User: The target is the ARF GAP from Giardia intestinalis.
Target sequence: MESDPLRNRLLAAQKATGTTCFDCGAKNPTWASIKLGIFLCMSCAGRHRSYGTHISFVRSLTLDKWTEDQVQLVEVGGNDSLLQYLQQEGISRPLQYQQTDLSSYRELLQERAAASYRNADPQKQSSSASSGSKAQPQAVVNTMVEDSPYRRTLGKIVRLE
Starting binder sequence: SVDEQVDELERLLKEIAKMEGVDYDEFMKFIHENMTEEDIDKIHQKIVEMIEKGEAFEDQYLELQAEYMYKFYYENYLN

Predicted complex (target, then binder):
């Protein structure tokens, strides 16, 4: 059986409008903010996760399963689409996600997605994010004095050649 | 160099542990104790196949490797 059709569409969208991270410019981002239709590197996606899902809902292009509705949002969006919107609204970059009201843009993407299905026949587009991650990294100061015990394992795992 | 690649892989693994809210030492202990050479070869081959099909680029190799190592942990320990 060939590749997952939704994954193929997702990779095509990434190649077309998400070849660099929207926030930092890193090449070939493997994450996306679905509600904003933009592509992000892992580090920037991690920062977006702290904003809350009402601002930015991030998914991995490689680790997560995507629904048709989610793929369509990044297809009708893309990095250039948000960039154009910000320019039209006079909103400067770097974008201050927590202080900028992007609800009109999210609605615009929903309308575009509905139009690509059925000439603006809106549907309930519910994405249930199961939240469950809240484990605090245990950042209590414990300086590891020696080599990480995992470094030799990582050396065995690295196989670029 | 291998040292640079190991440094970057370690950084990426720490980043994904932070993003997923899992303890890095627990994640890496599981990898160390349970990921076999066969598992490592399977991950390598999957990434190479993605690159050959144009589904990924060579400079994504270490990021993809970190992601598949986390998937291994998730599927065999957390799930």
């Amino acid at each position: 059986m060939e590749s997952d059709p939704l994954r193929n569409r997702l990779l095509a969208a990434q190649k077309a409008t998400g070849t660099t991270c929207f926030d930092c410019g890193a090449k070939n981002p493997t994450w996306a903010s679905i509600k904003l239709g933009i592509f992000l590197c892992m580090s920037c996606a991690g920062r977006h996760r702290s904003y809350g899902t009402h601002i930015s809902f991030v998914r991995s292009l490689t680790l997560d399963k995507w629904t048709e509705d989610q793929v369509q949002l990044v297809e009708v969006g893309g990095n250039d689409s948000l960039l154009q919107y910000l320019q039209q609204e006079g909103i400067s970059r770097p974008l201050q996600y927590q202080q900028t009201d992007l609800s009109s843009y999210r609605e615009l993407l929903q309308e575009r997605a509905a139009a690509s299905y059925r000439n603006a026949d809106p549907q309930k587009q519910s994405s249930s994010a199961s939240s469950g991650s809240k484990a605090q990294p245990q950042a209590v100061v414990n300086t590891m004095v020696e080599d990480s015990p995992y470094r030799r394992t990582l050396g065995k795992i690295v196989r670029l050649e | 160099s291998v040292d640079e690649q190991v440094d970057e892989l370690e950084r990426l693994l720490k980043e994904i542990a932070k993003m997923e809210g899992v303890d890095y030492d627990e994640f890496m202990k599981f990898i160390h104790e349970n990921m076999t050479e066969e598992d490592i070869d399977k991950i390598h081959q999957k990434i190479v196949e993605m690159i050959e099909k144009g589904e990924a680029f060579e400079d994504q190799y270490l990021e993809l490797q970190a992601e598949y190592m986390y998937k291994f942990y998730y599927e065999n320990y957390l799930n």
Every structure and every binding result discussed here is computed, not measured. The first mutant carries D41I in the binder's third helix and E55M in the loop before the fourth. Both replace an acid with a hydrophobic side chain. How does it compare with the starting design?

Expert: It is predicted to be deleterious, so the starting design remains the incumbent. Neither version has a reliably modelled placement on the target, so the contacts can't say why, or which mutation matters more.

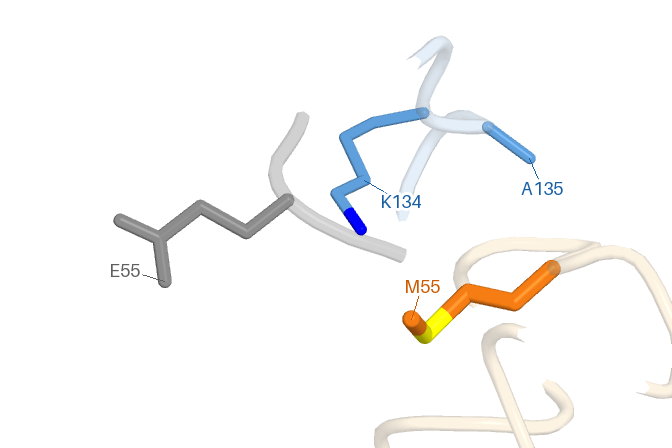
Close-up of E55M, with the earlier binder laid onto the new pose: old side chain gray, new one orange, and target residues Lys134 and Ala135 blue. Throughout, dashed lines are the polar contacts of just the one model drawn; the text counts only contacts that most of the models share.

User: What about Q5M alone, which puts a flexible hydrophobic side chain near the start of the first helix?

Expert: Predicted binding is unchanged, and the mutation is not carried forward. Again there is no trustworthy pose before or after, so what residue 5 does at the interface stays open.

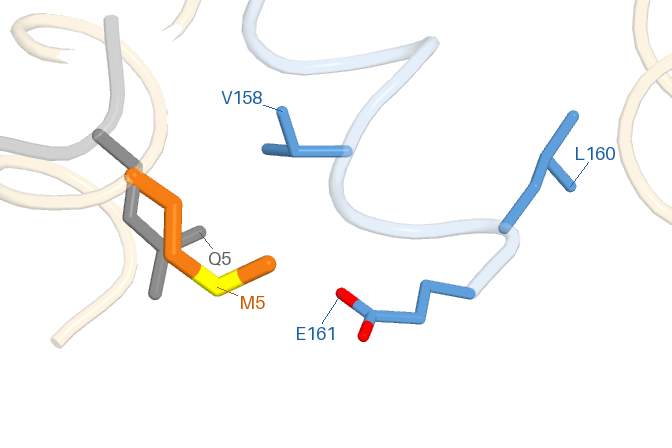
Close-up of Q5M with target residues Val158, Leu160 and Glu161.

User: Next, E37L removes a charge in the third helix, and Q60Y places a large aromatic ring in the fourth.

Expert: This mutant is expected to reduce affinity, and the starting design stays the incumbent. The two mutations arrive together and the model settles on no dependable pose, so the loss can't be assigned to either.

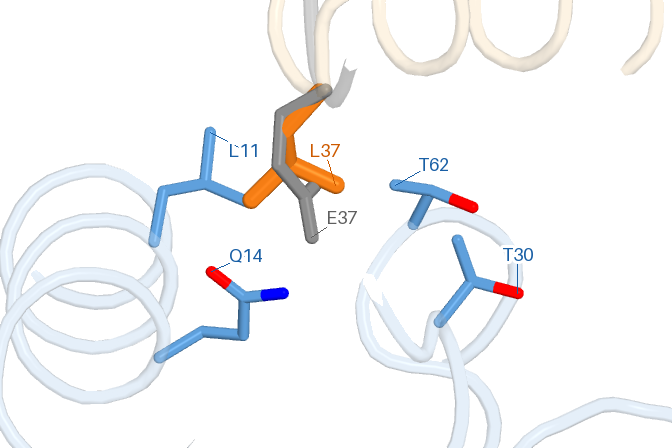
Close-up of E37L, with the earlier binder laid onto the new pose, and target residues Leu11, Gln14, Thr30 and Thr62.

User: Suppose the first helix takes Q5F and L9S together, one gaining an aromatic ring and the other swapping a hydrophobic side chain for a small polar one.

Expert: The pair is predicted to be neutral, and the incumbent doesn't change. Opposing effects could cancel, or neither position could matter in this context; without a confident interface, the model can't distinguish the two.

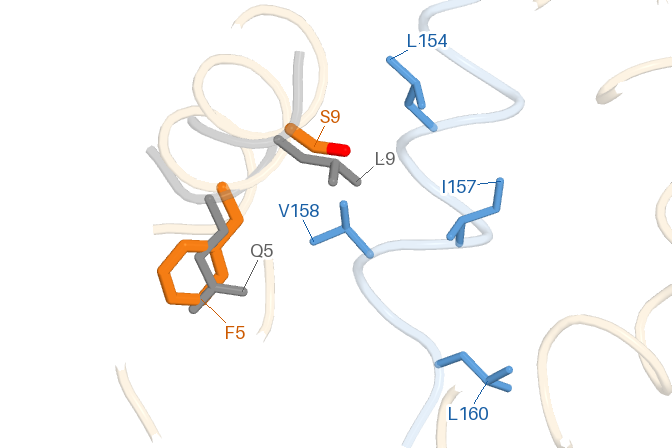
Close-up of L9S and Q5F with target residues Leu154, Ile157, Val158 and Leu160.

User: Now Q5M returns, with L9K adding a positive charge in the same helix and M50L reshaping a hydrophobic side chain in the third.

Expert: Predicted binding is reduced, so none of the three is kept. Since Q5M alone is predicted to be neutral, suspicion falls on L9K, M50L or the combination. The uncertain poses give no further help.

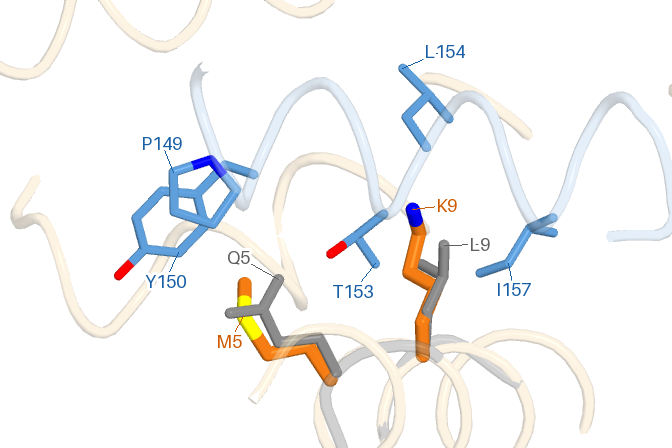
Close-up of Q5M and L9K, with the earlier binder laid onto the new pose, and target residues Pro149, Tyr150, Thr153, Leu154 and Ile157.

User: Y61F is a small change in the fourth helix: the ring stays and the hydroxyl goes. What does it do?

Expert: It is predicted to be tolerated, with no real change, and the starting design is still the incumbent. That hints that the hydroxyl isn't essential here, though there is no reliable contact to check.

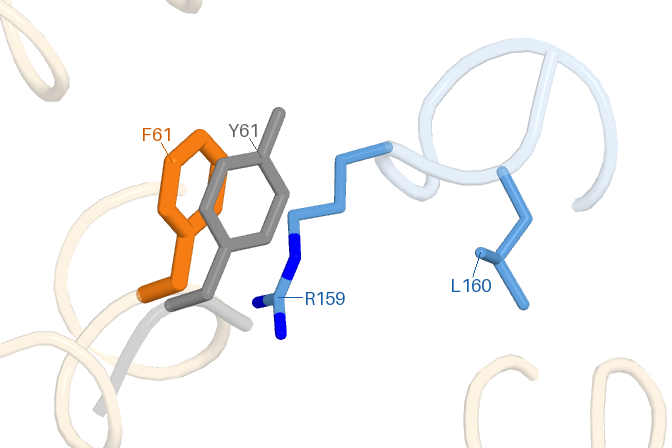
Close-up of Y61F with target residues Arg159 and Leu160.

User: Staying in the fourth helix, Q60N shortens an amide side chain, while E67M exchanges an acid for a long hydrophobic one.

Expert: The mutant is predicted to be strongly beneficial and becomes the incumbent. A confident interface now appears. The binder's Asn60 side chain hydrogen-bonds to the backbone of target Asn28 and rests against Thr30, while the binder's Met67 lies against target Trp31, Met42 and Leu63. An uncharged side chain plausibly suits that largely hydrophobic patch better than glutamate, but the two mutations come together, so neither earns sole credit.

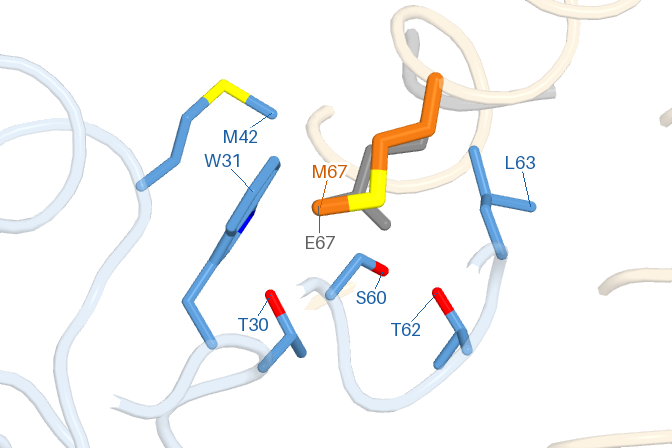
Close-up of E67M with target residues Thr30, Trp31, Met42, Ser60, Thr62 and Leu63.

User: On that new incumbent, try K29F in the second helix, with I40M and H44F in the third. All three new side chains are hydrophobic.

Expert: This is predicted to be damaging, and the incumbent holds. Yet the local contacts hardly move: residue 29 only grazes target Tyr150 either way, residue 40 stays against Ile157, and Phe44 adds just a light touch on Leu160. These contacts don't explain the loss.

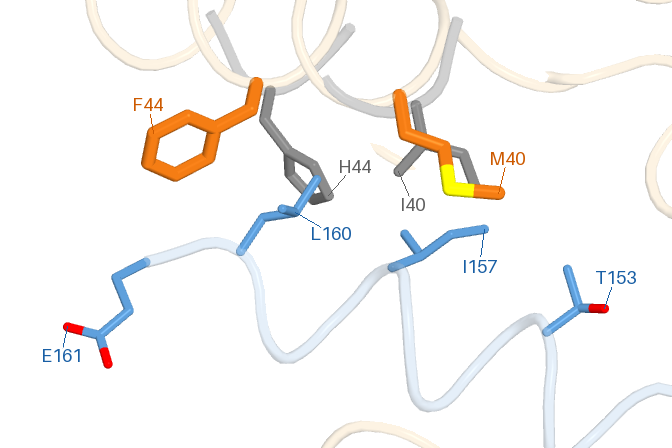
Close-up of I40M and H44F with target residues Thr153, Ile157, Leu160 and Glu161.

User: And K14M in the first helix, combined with E63V and Q65D in the fourth?

Expert: The mutant is predicted to diminish binding severely, and it is dropped. In the incumbent, the binder's Glu63 hydrogen-bonds to target Thr30 and touches Met42, while Gln65 hydrogen-bonds to the backbone of Ile157. Lys14 has no steady contact. The mutant loses its confident pose altogether. One likely factor is that valine's side chain can't hydrogen-bond to Thr30, but three mutations are in play.

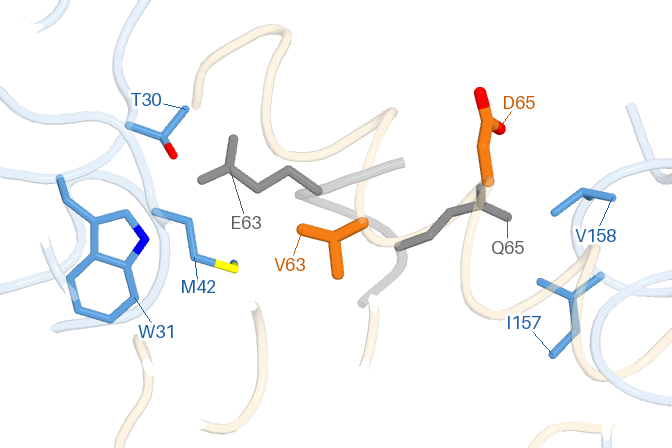
Close-up of Q65D and E63V, with the mutant laid onto the incumbent's pose, and target residues Thr30, Trp31, Met42, Ile157 and Val158.

User: Take residue 63 by itself, then. E63D keeps the acid but shortens it.

Expert: E63D is predicted to be advantageous, and it joins Q60N and E67M in the new incumbent. Asp63 keeps the hydrogen bond to target Thr30. Elsewhere, the binder's Phe57 now meets target Lys15, Asp59 meets Asn28, and Met67 reaches Thr30, at the cost of Glu15's hydrogen bonds to Ser43. The shorter acid may let this end of the interface fit more closely.

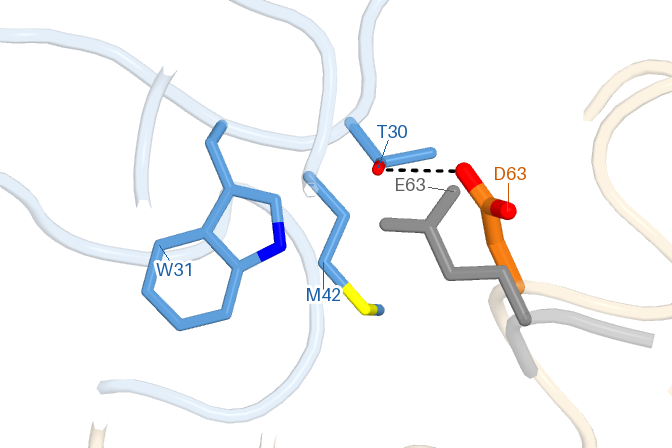
Close-up of E63D with target residues Thr30, Trp31 and Met42.

User: What happens with L12Y in the first helix plus F57E in the loop before the fourth?

Expert: Predicted binding is greatly reduced, and the incumbent stays. Tyr12 still touches target Met42, as Leu12 does, and Glu57 keeps Asn28 but gives up Lys15. The whole pose shifts, losing the binder's Val6 contact with Val158 and Met67's with Thr30. This pair alone doesn't show which mutation is responsible.

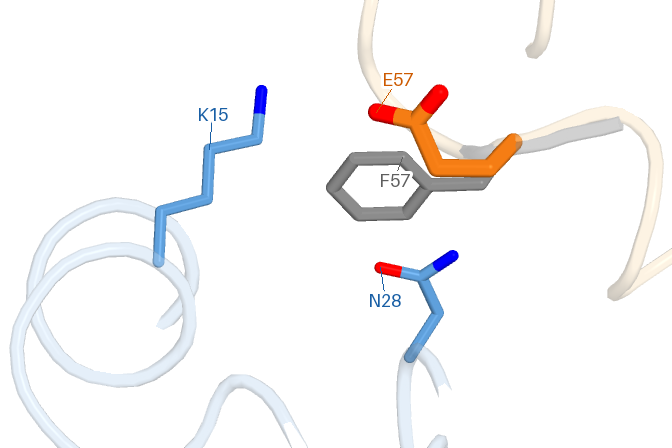
Close-up of F57E, with the earlier binder laid onto the new pose, and target residues Lys15 and Asn28.

User: Does L12Y on its own settle that?

Expert: Largely: alone, it is still expected to reduce affinity by a wide margin, so Leu12 is kept. Tyr12 again touches target Met42, but the pose shifts and the binder's Asp59, Met67 and Lys71 lose contacts with Asn28, Thr30 and Leu63, respectively. Tyrosine's greater bulk probably doesn't fit where leucine does.

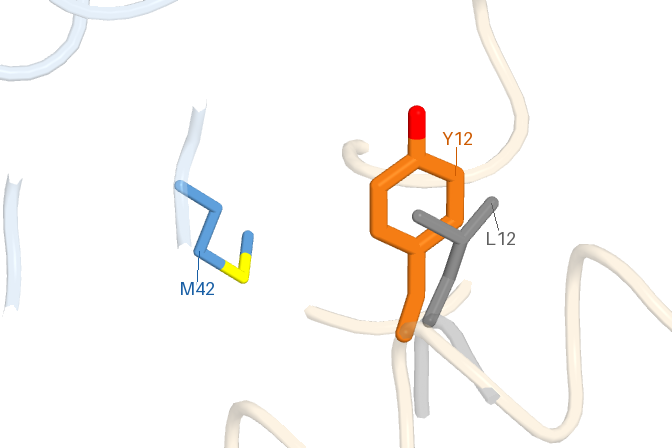
Close-up of L12Y with target residue Met42.

User: Consider E15N in the first helix with M67E, which restores the starting design's glutamate at residue 67.

Expert: The mutant is predicted to be highly deleterious and is not adopted. Glu67 actually gains hydrogen bonds to target Thr30, Trp31, Ser60 and Thr62. But Asn15 makes only slight contact with Met42 and Gly46, where Glu15 sits against Met42 and Ser43, and the binder's Asp63 loses its hydrogen bond to Thr30. A charge amid Trp31, Met42 and Leu63 may cost more than the new bonds repay, though E15N could share the blame.

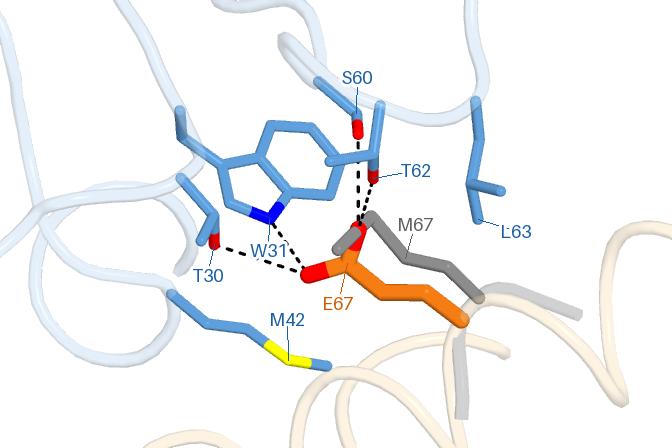
Close-up of M67E with target residues Thr30, Trp31, Met42, Ser60, Thr62 and Leu63.

User: M67E also appears in another mutant, alongside M19F in the first helix and F57E in the loop.

Expert: That combination is predicted to be severely damaging, and the incumbent is unchanged. Met19 normally lies against target Trp31, Ala45 and Gly46, and its backbone hydrogen-bonds to Arg49. With all three mutations, no confident interface survives. Stiff, bulky phenylalanine may suit that spot less well than flexible methionine, but nothing here isolates it.

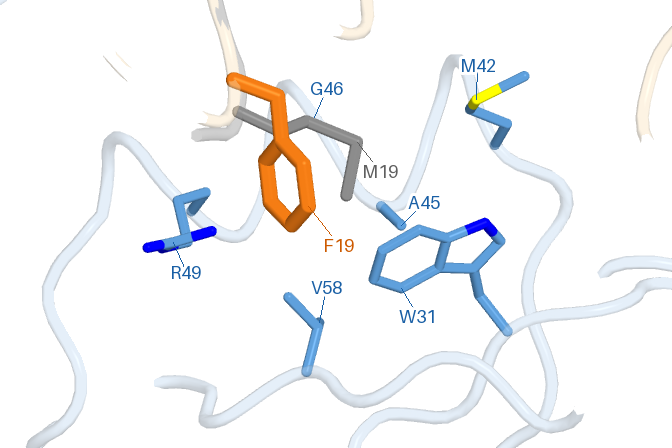
Close-up of M19F with target residues Trp31, Met42, Ala45, Gly46, Arg49 and Val58.

User: How about removing three acids at once: E10M in the first helix, E33M in the second and D41A in the third?

Expert: Binding is predicted to diminish sharply, so all three acids remain. Glu10 forms a salt bridge with target Arg151; Met10 can't, and only touches Met144 and Leu154. Residues 33 and 41 have no steady target contact before or after. The lost charge pairing is the likeliest contributor, not a proven one.

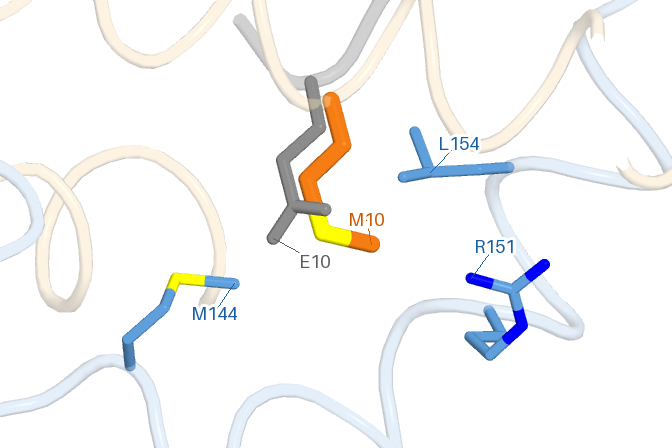
Close-up of E10M with target residues Met144, Arg151 and Leu154.

User: Back to the first helix: Q5M, E15I and I16L together.

Expert: Predicted binding is improved, and all three mutations enter the incumbent. Met5 keeps Gln5's contact with target Val158, and Ile15 keeps Glu15's with Met42 and Ser43. Leu16 now reaches Trp31, where Ile16 only brushes Met42. More hydrophobic surface against these residues plausibly helps, but the credit is shared.

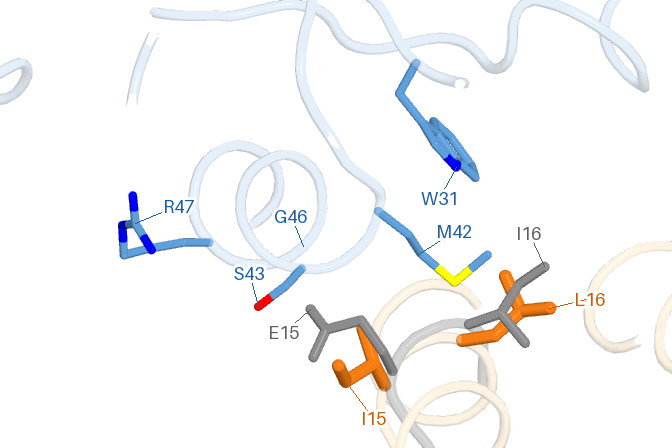
Close-up of E15I and I16L with target residues Trp31, Met42, Ser43, Gly46 and Arg47.

User: Then E20Y at the end of the first helix, with F57E once more?

Expert: The effect is predicted to be neutral, so the incumbent is retained. Glu20's salt bridge with target Arg49 disappears, but Tyr20 meets Trp31 and Leu63 and hydrogen-bonds to Asp64. Glu57 keeps Asn28 and loses Lys15. Gains and losses seem to balance.

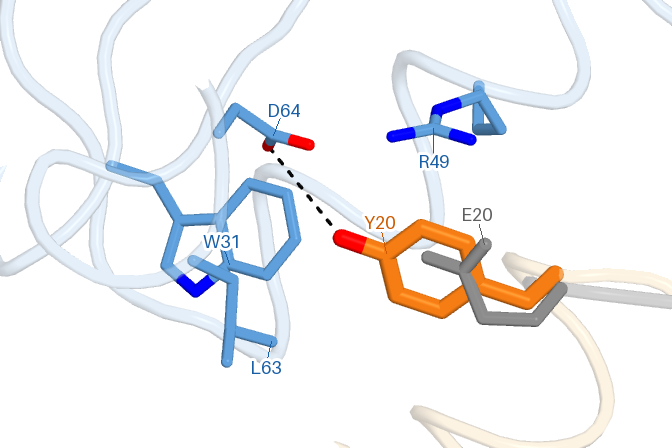
Close-up of E20Y with target residues Trp31, Arg49, Leu63 and Asp64.

User: And M28L in the second helix with D63T in the fourth?

Expert: Together they are predicted to be strongly deleterious, and neither is kept. The incumbent's Met28 touches target Tyr150 and Leu154, while Asp63 hydrogen-bonds to Thr30; the mutant has no confident pose. Threonine is polar but lacks aspartate's charge, which may matter, though M28L could contribute.

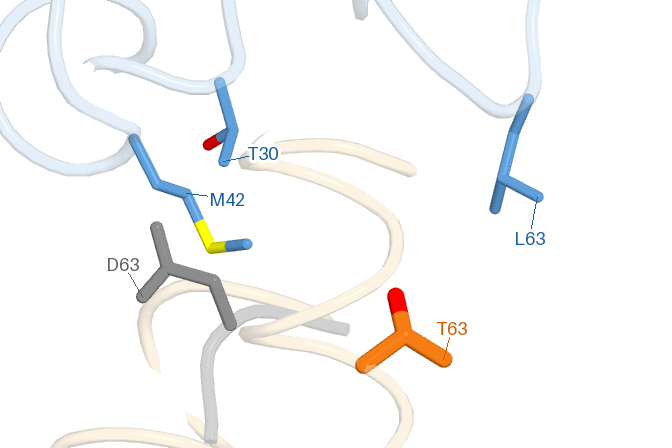
Close-up of D63T, with the mutant laid onto the incumbent's pose, and target residues Thr30, Met42 and Leu63.

User: Which design stands as the best overall?

Expert: The one carrying Q5M, E15I, I16L, Q60N, E63D and E67M. Its predicted binding is far better than the starting design's, with a confident modelled interface.
Final binder sequence: SVDEMVDELERLLKILAKMEGVDYDEFMKFIHENMTEEDIDKIHQKIVEMIEKGEAFEDNYLDLQAMYMYKFYYENYLN

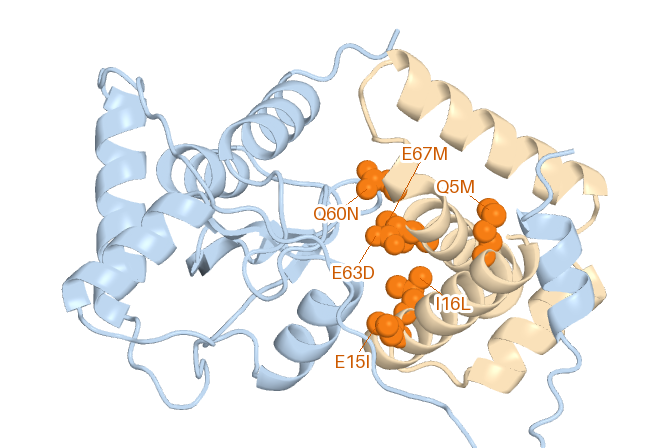
The whole final complex, with the target pale blue, the binder pale orange, and side chains that differ from the start shown as orange spheres.

User: So what does this target want from a binder?

Expert: The predictions favor two helices, the first and fourth, doing most of the work. In the first, they favor leucine at 12 against target Met42; tyrosine there is the clearest thing to avoid, since it is damaging even alone. Hydrophobic side chains at 15 and 16 suit Met42, Ser43 and Trp31, though their benefit is seen only together with Q5M. Methionine at 19 fits beside Trp31, Ala45 and Gly46. Acids at 3, 7 and 10 pair with Arg151, and the one mutant that removes Glu10 does badly, with two other changes aboard.

In the fourth helix, an acid at 63 is favored for Thr30, aspartate over glutamate; valine and threonine appear only in failing combinations. Asparagine at 60 can hydrogen-bond to Asn28's backbone. Methionine at 67 suits the patch formed by Thr30, Trp31, Met42 and Leu63, and returning to glutamate accompanies a large predicted loss both times, never alone.

Some positions look more forgiving: F57E with E20Y is neutral, so neither Phe57 nor the Glu20 salt bridge seems indispensable. The broader lesson is to match hydrophobic side chains to the Trp31 and Met42 surface, keep acids facing Arg151 and Thr30, and avoid judging a mutation by its local contacts alone: Tyr12 keeps its contact with Met42 while the rest of the pose shifts.